# Tuning a helical minibinder against a BLUF domain protein

The starting design was a 66-residue minibinder with two helices joined by a short loop. Its target was a BLUF domain-containing protein from Brevundimonas.

Target sequence: MLQSAVFLTRSPSGFAQSARWPALIDMRRDQARSLGLAGVAASVDDVIIYAMEGSPGALDGFLQLLGASPCETAPMQAWRQTVQFRIHRVLALSHPLLRPDETAVLQRAIDPGHPRYADIPPLLGAAALHWAMMPYRTPLQATTRLIVS

Starting binder: DDELLKKLKEEAKEDFEEYKKEAKEYMEKLLKNYGPHNKEIREFILKKYKENLKEMEEDYDELLKQ

Backbone model:
Amino acid sequence: MLQSAVFLTRSPSGFAQSARWPALIDMRRDQARSLGLAGVAASVDDVIIYAMEGSPGALDGFLQLLGASPCETAPMQAWRQTVQFRIHRVLALSHPLLRPDETAVLQRAIDPGHPRYADIPPLLGAAALHWAMMPYRTPLQATTRLIVS
Amino acid sequence: DDELLKKLKEEAKEDFEEYKKEAKEYMEKLLKNYGPHNKEIREFILKKYKENLKEMEEDYDELLKQ
Repeated sequence: MLQSAVFLTRSPSGFAQSARWPALIDMRRDQARSLGLAGVAASVDDVIIYAMEGSPGALDGFLQLLGASPCETAPMQAWRQTVQFRIHRVLALSHPLLRPDETAVLQRAIDPGHPRYADIPPLLGAAALHWAMMPYRTPLQATTRLIVS
Repeated sequence: DDELLKKLKEEAKEDFEEYKKEAKEYMEKLLKNYGPHNKEIREFILKKYKENLKEMEEDYDELLKQ
């Protein structure tokens, strides 16, 4: 059974701009791979947002790893649902470059005042993160190679 | 060099057609996973699809001018 989940954690001020950010992402990528998970992560306003997909047990395991984080606090599952399709073919965690409208959607998704049973902000955030990692969002890879060569 | 440029443009055309197919499939999967829940989510996914396709078309057209 394939599920999609949104997890949130808090990070120290300035964490995503420090050398500790790539180190955390590398660790989470390895953990996701070991659990058979794929997904995306981004940092907005000192909140780290994970949109992950995989088996229920693997997602539960990932949340437990977030609870043992050396640098993240207050882990929570903001959303969870069964879905039809894996968006990501590679079992890896990615962290995409966000456009301003995607950042604005994610800022809404982490708003602590939204109703829990109204999952629209977290679900919209998941869609924004997944779209932001669209593999052909930047110039065509072959086209870029041609221009440079 | 004109012959090399023609070859490179042919390869870019094939990549662009593959991109359009993959972008559409990606959009359709997002809609099936997340779209049934809310009109706002469907509209966001479709907006992003159209924007991304337009930007890639513009990049492709600019490449052809070289």

The binder's first helix lay across the target's F85, I87 and the helical stretch from H130 to Y136. Its second helix rested against the target's V105, L124 and W131 and formed salt bridges with R99, D101, E102 and R108.

All structures and outcomes described here were computed, and none was measured in an experiment. Each trial made one substitution in the running best, initially the starting design, and was compared with it.

## Trial 1: Y34F

The binder's Y34, in the first helix, hydrogen-bonded to the target's S4 and H130 and touched W79 and L123. Phenylalanine came out about level in the prediction and was not kept. It lost the hydrogen bonds but retained the packing, suggesting that the ring mattered more than the hydroxyl in this pose.

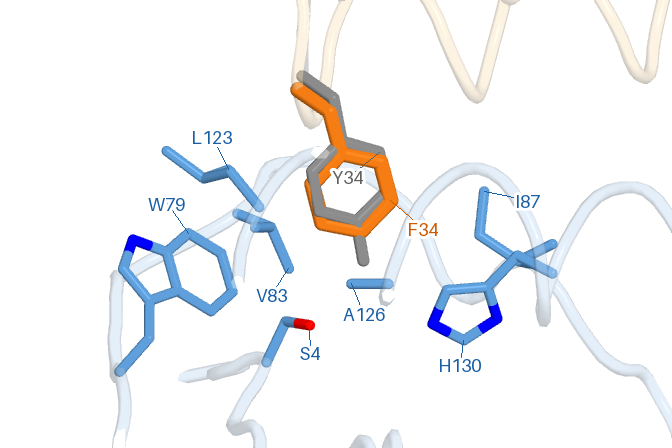
Y34F near the target's S4, W79, L123 and H130, with the old side chain gray, the new one orange and target residues blue. Only one of the repeated predictions is pictured each time, with dashes for its possible hydrogen bonds; the discussion ignores those that don't recur across predictions.

## Trial 2: Q66L

The binder's last residue, Q66, only grazed the target's I147. Leucine outperformed it in silico and joined the running best. L66 settled against I147, probably a better match for that nonpolar side chain. The pose also shifted: the binder's L5, L8 and Y19 reached the target's I147, T143 and M133, while its Y26 left H130 and W131.

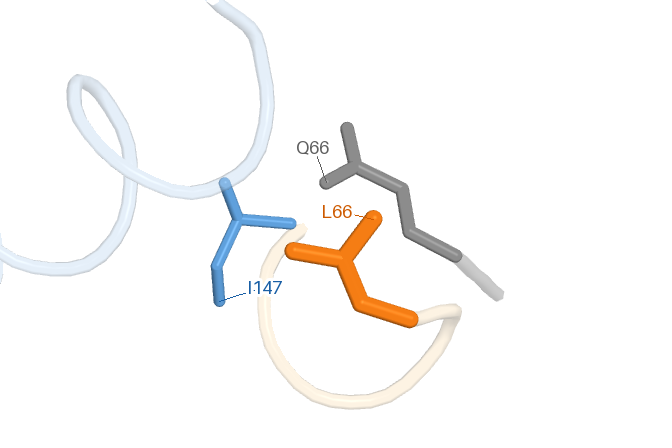
Q66L beside the target's I147.

## Trial 3: N52A

In the second helix, the binder's N52 leaned on the target's L129. The alanine variant was predicted to bind worse and was dropped. The pose shifted, leaving A52 faintly touching the target's W131 and M134. A methyl group was probably too short to maintain the L129 contact.

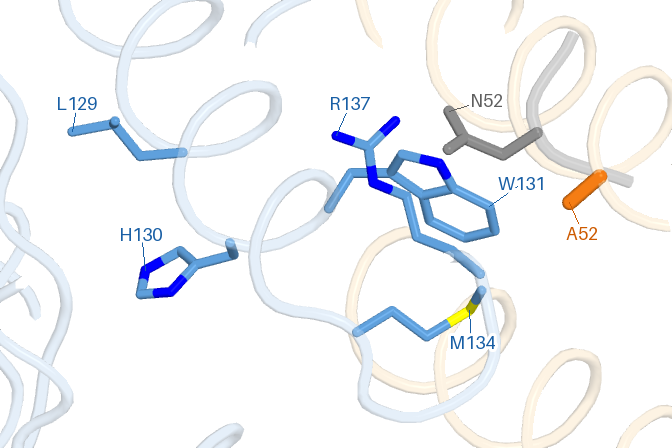
N52A among the target's L129, W131 and M134.

## Trial 4: N33Q

Near the end of the first helix, the binder's N33 touched the target's V83 and F85 and hydrogen-bonded to the backbone of Q84 and F85. Glutamine came out ahead in the prediction and was carried forward alongside L66. It preserved those interactions and added the target's I87. The extra methylene apparently extended the packing while keeping an amide within reach of the backbone.

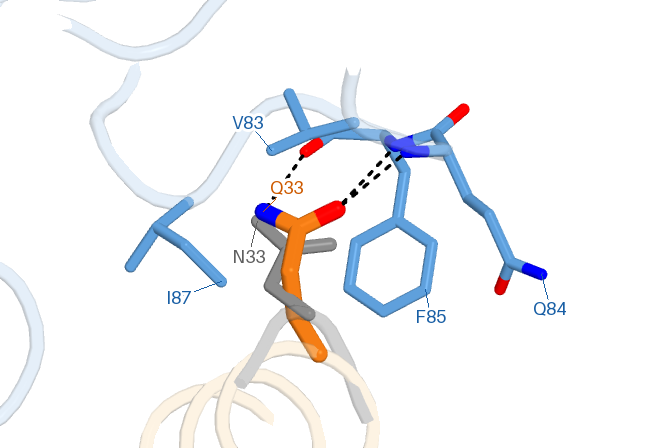
N33Q at the target's V83, Q84, F85 and I87.

## Trial 5: Y34F

In the running best, the binder's Y34 still hydrogen-bonded to the target's S4 but now lay against P121 and P122. This time phenylalanine fell far behind in the prediction, and tyrosine stayed. The pose shifted, and the ring moved to the target's W79, L123, A126, A127 and H130. The hydroxyl may have anchored the newer pose, although the original could do without it.

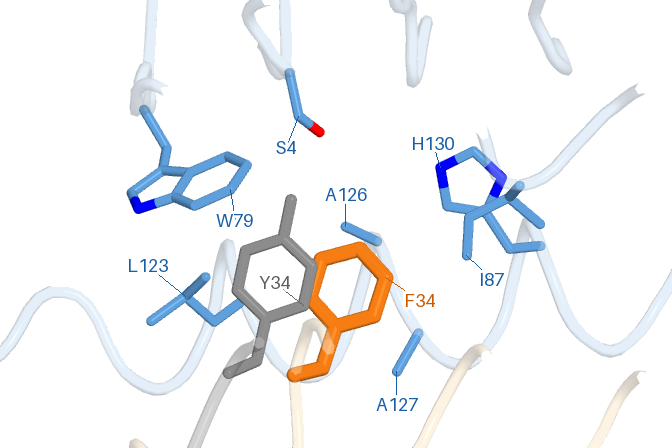
Y34F with the target's S4, W79, L123 and H130.

## Trial 6: A23L

The binder's A23, midway along the first helix, faced the target's M133. Leucine underperformed in silico and was set aside. It added contact with the target's L129, but the binder's E22 lost its salt bridge to R89, and its M56 left R137 and L140. The extra bulk may have pushed the surfaces apart.

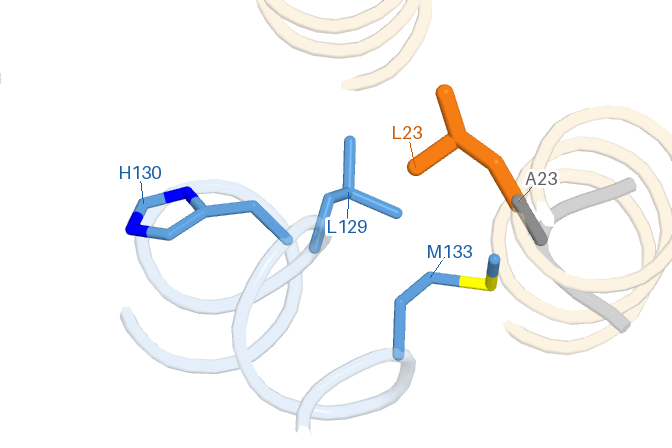
A23L next to the target's L129 and M133.

## Trial 7: D15V

D15, in the binder's first helix, brushed the target's Y136 and P139. With valine, the design was predicted to bind much worse and was discarded. V15 made only slight contact with the target's L140, and the pose shifted. Such weak contacts explain little, though valine's poor fit to helices could have contributed.

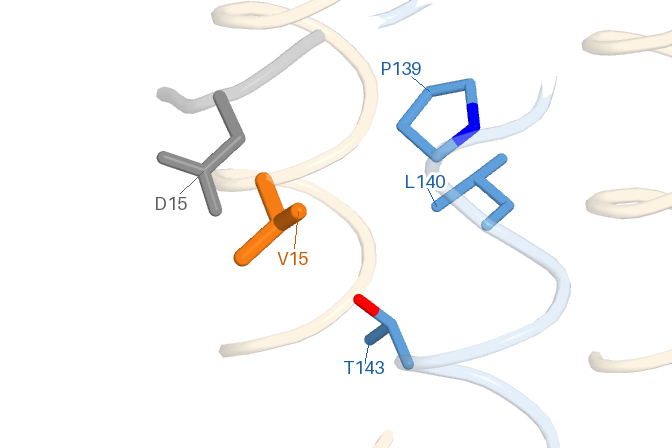
D15V near the target's P139 and L140.

## Trial 8: E62K

Late in the second helix, the binder's E62 had no lasting contact with the target. Reversing its charge left the prediction essentially unchanged, so glutamate remained. Lysine found no partner either, which probably explains the tolerance.

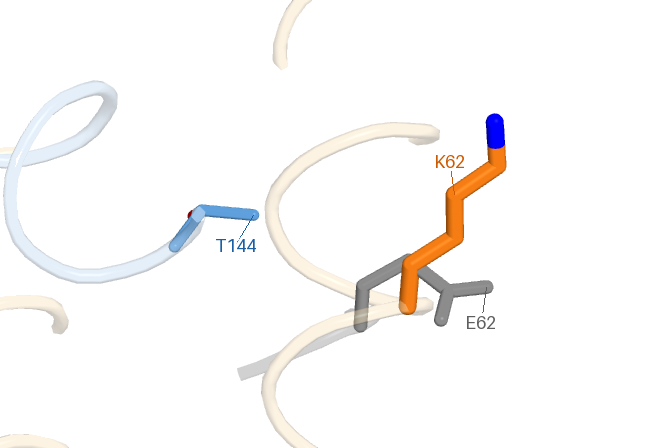
E62K with the target's T144.

## Trial 9: L30S

The binder's L30, in the first helix, nestled against the target's I87, G125 and A126. Serine underperformed by a wide margin in silico and was rejected. Only a glancing contact with I87 survived. A small polar side chain probably could not fill this nonpolar space.

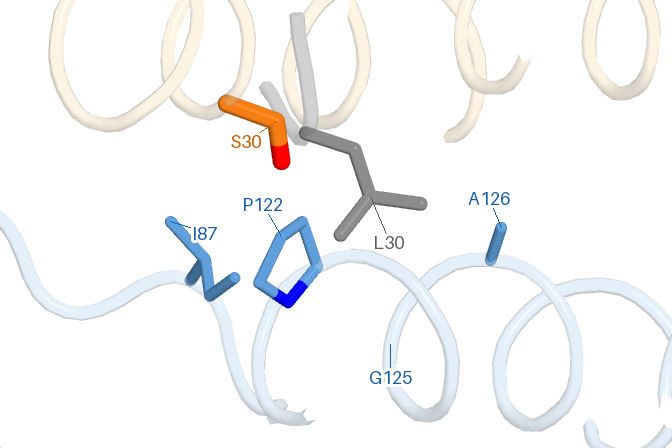
L30S among the target's I87, G125 and A126.

## Trial 10: Q33V

The binder's Q33 touched the target's V83, F85 and I87 and hydrogen-bonded to the backbone of Q84 and F85. Valine came out far behind in the prediction and was not adopted. It still met F85 and I87 but lost V83 and the hydrogen bonds, suggesting that nonpolar contact could not replace the amide.

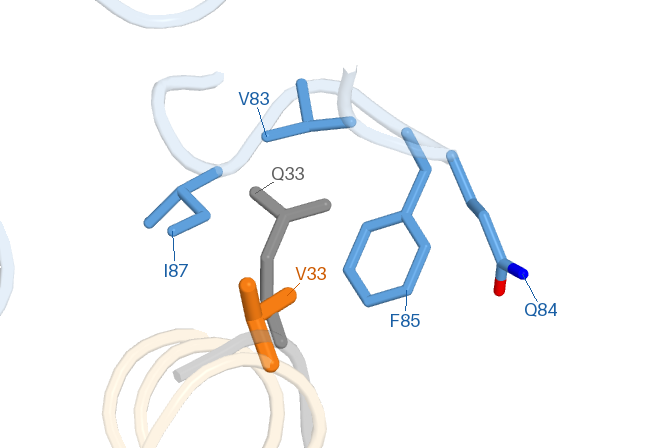
Q33V beside the target's V83, Q84, F85 and I87.

## Trial 11: I45F

I45, in the binder's second helix, lightly touched the target's P122 and A126. The phenylalanine variant was predicted to bind far worse and went no further. Its ring pressed against A126, while the binder's I41 lost the target's L123. The space may have been too tight for an aromatic side chain.

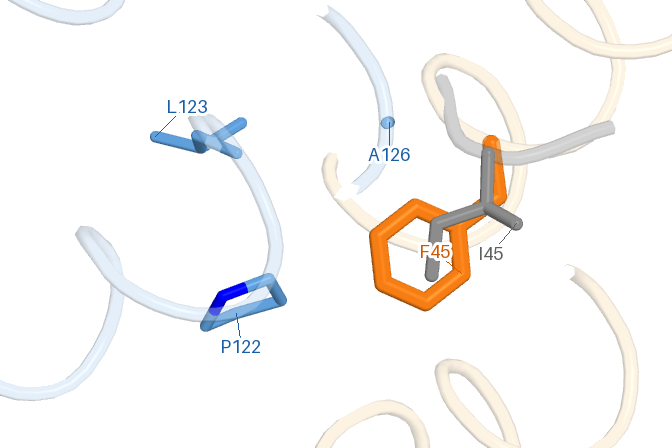
I45F near the target's P122, L123 and A126.

## Trial 12: K32W

The binder's K32, in the first helix, lay along the target's F85. Tryptophan performed about the same in silico and was not retained. It also touched only F85, so the larger surface apparently offered nothing extra.

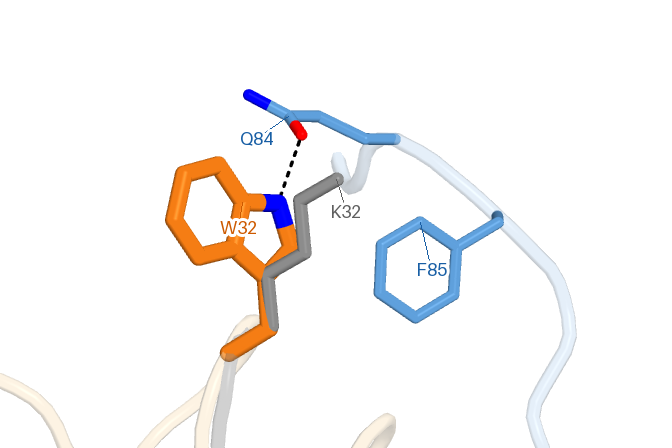
K32W by the target's Q84 and F85.

## Trial 13: N52S

The binder's N52 now rested against both L129 and H130 of the target. Serine landed far behind in the prediction, so asparagine stayed. Like alanine earlier, it merely skimmed the target's W131 and M134. Adding a polar group did not help, which suggests that the position needed asparagine's reach or shape.

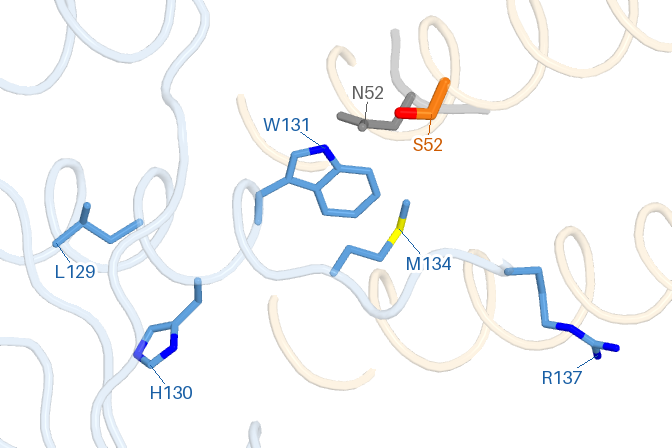
N52S among the target's L129, H130, W131 and M134.

## Trial 14: K29N

K29, in the binder's first helix, also leaned on the target's F85. Asparagine was predicted to bind worse and was left out. It kept F85, but the binder's E18 and E22 lost the target's Y136, and its L5 lost I147. The local contacts did not explain these distant changes.

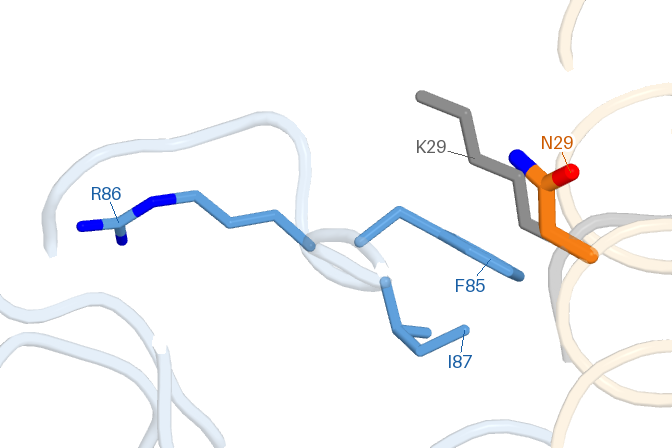
K29N beside the target's F85, R86 and I87.

## Trial 15: F44Q

In the second helix, the binder's F44 covered the target's E102, V105, L123 and A126. Glutamine underperformed heavily in silico and was dropped. Only the L123 contact remained, probably because a slender polar side chain could not cover this largely nonpolar patch as the ring had.

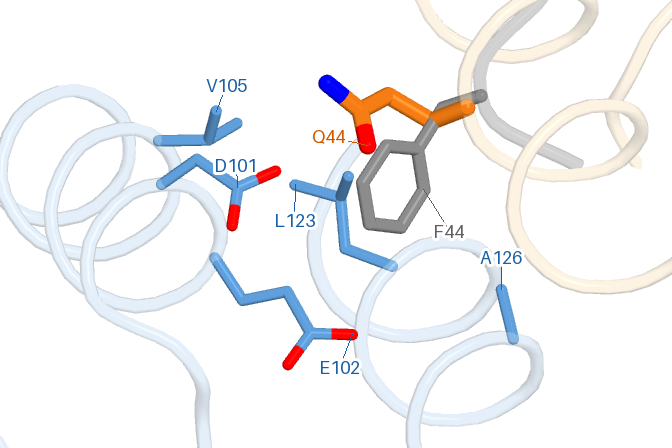
F44Q near the target's E102, V105, L123 and A126.

## Trial 16: Q33M

The binder's Q33 combined packing against the target's V83, F85 and I87 with hydrogen bonds to its backbone. Methionine came out far behind in the prediction, and glutamine remained. M33 kept the packing and added the target's S4, but the hydrogen bonds vanished and the pose shifted. As with valine, the missing amide was the likely cause.

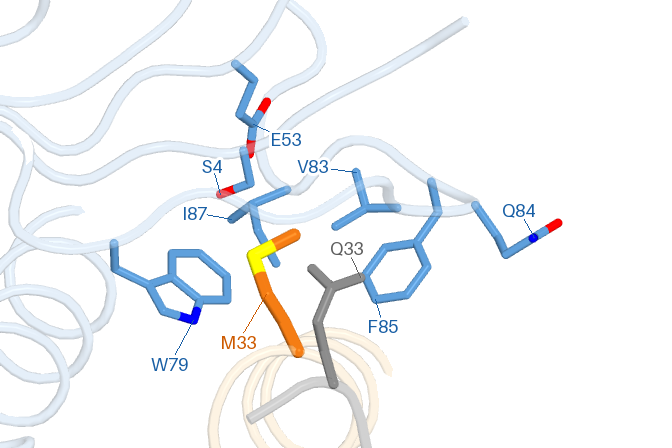
Q33M with the target's S4, V83, Q84, F85 and I87.

## Trial 17: M56Y

The binder's M56, in the second helix, touched the target's R137 and L140. Tyrosine was roughly even with it in the prediction, leaving the running best unchanged. The ring met the same partners, so either large side chain apparently suited this spot.

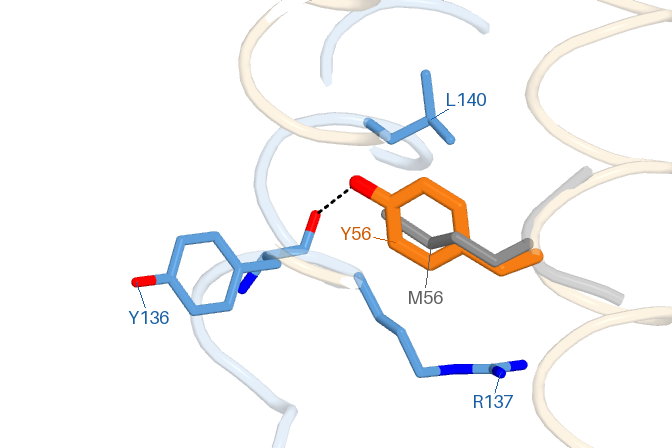
M56Y beside the target's R137 and L140.

## What this target wants

The best design overall carried Q66L and N33Q. It was predicted to bind far better than the starting design, with a confidently modelled interface.

Final binder: DDELLKKLKEEAKEDFEEYKKEAKEYMEKLLKQYGPHNKEIREFILKKYKENLKEMEEDYDELLKL

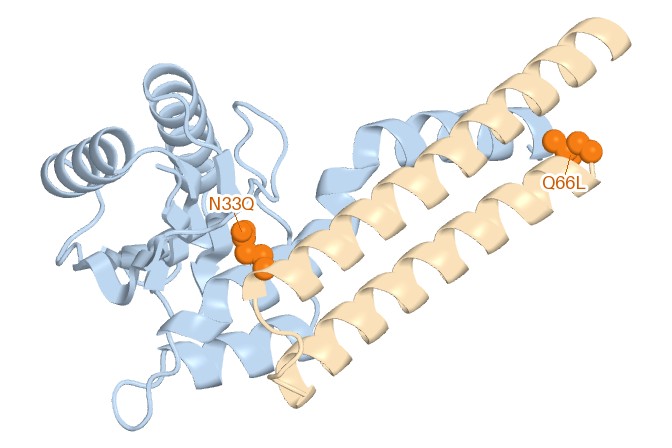
The final complex, with the target pale blue, the binder pale orange and the substituted side chains as orange spheres.

The predictions favored a nonpolar core: the binder's L30 against the target's I87, G125 and A126, its F44 over V105 and L123, and its L66 against I147 and V148. The binder's Y26 also made broad contact, and its E22, E40, K47, K48, E51 and E55 formed salt bridges, but none of these was varied.

Precise polar groups were favored too. Binder position 33 did best with glutamine, whose amide could reach the target's Q84 and F85 backbone. In the final pose, position 34 preferred tyrosine, hydrogen-bonded to the target's S4, and position 52 preferred asparagine against L129 and H130.

The predictions argued against polar replacements at binder positions 30 and 44, nonpolar ones at 33, smaller residues at 52 and extra bulk at 23 or 45. D15V and K29N were also disfavored, for less clear reasons, while positions 32, 56 and 62 tolerated the substitutions tried without a gain.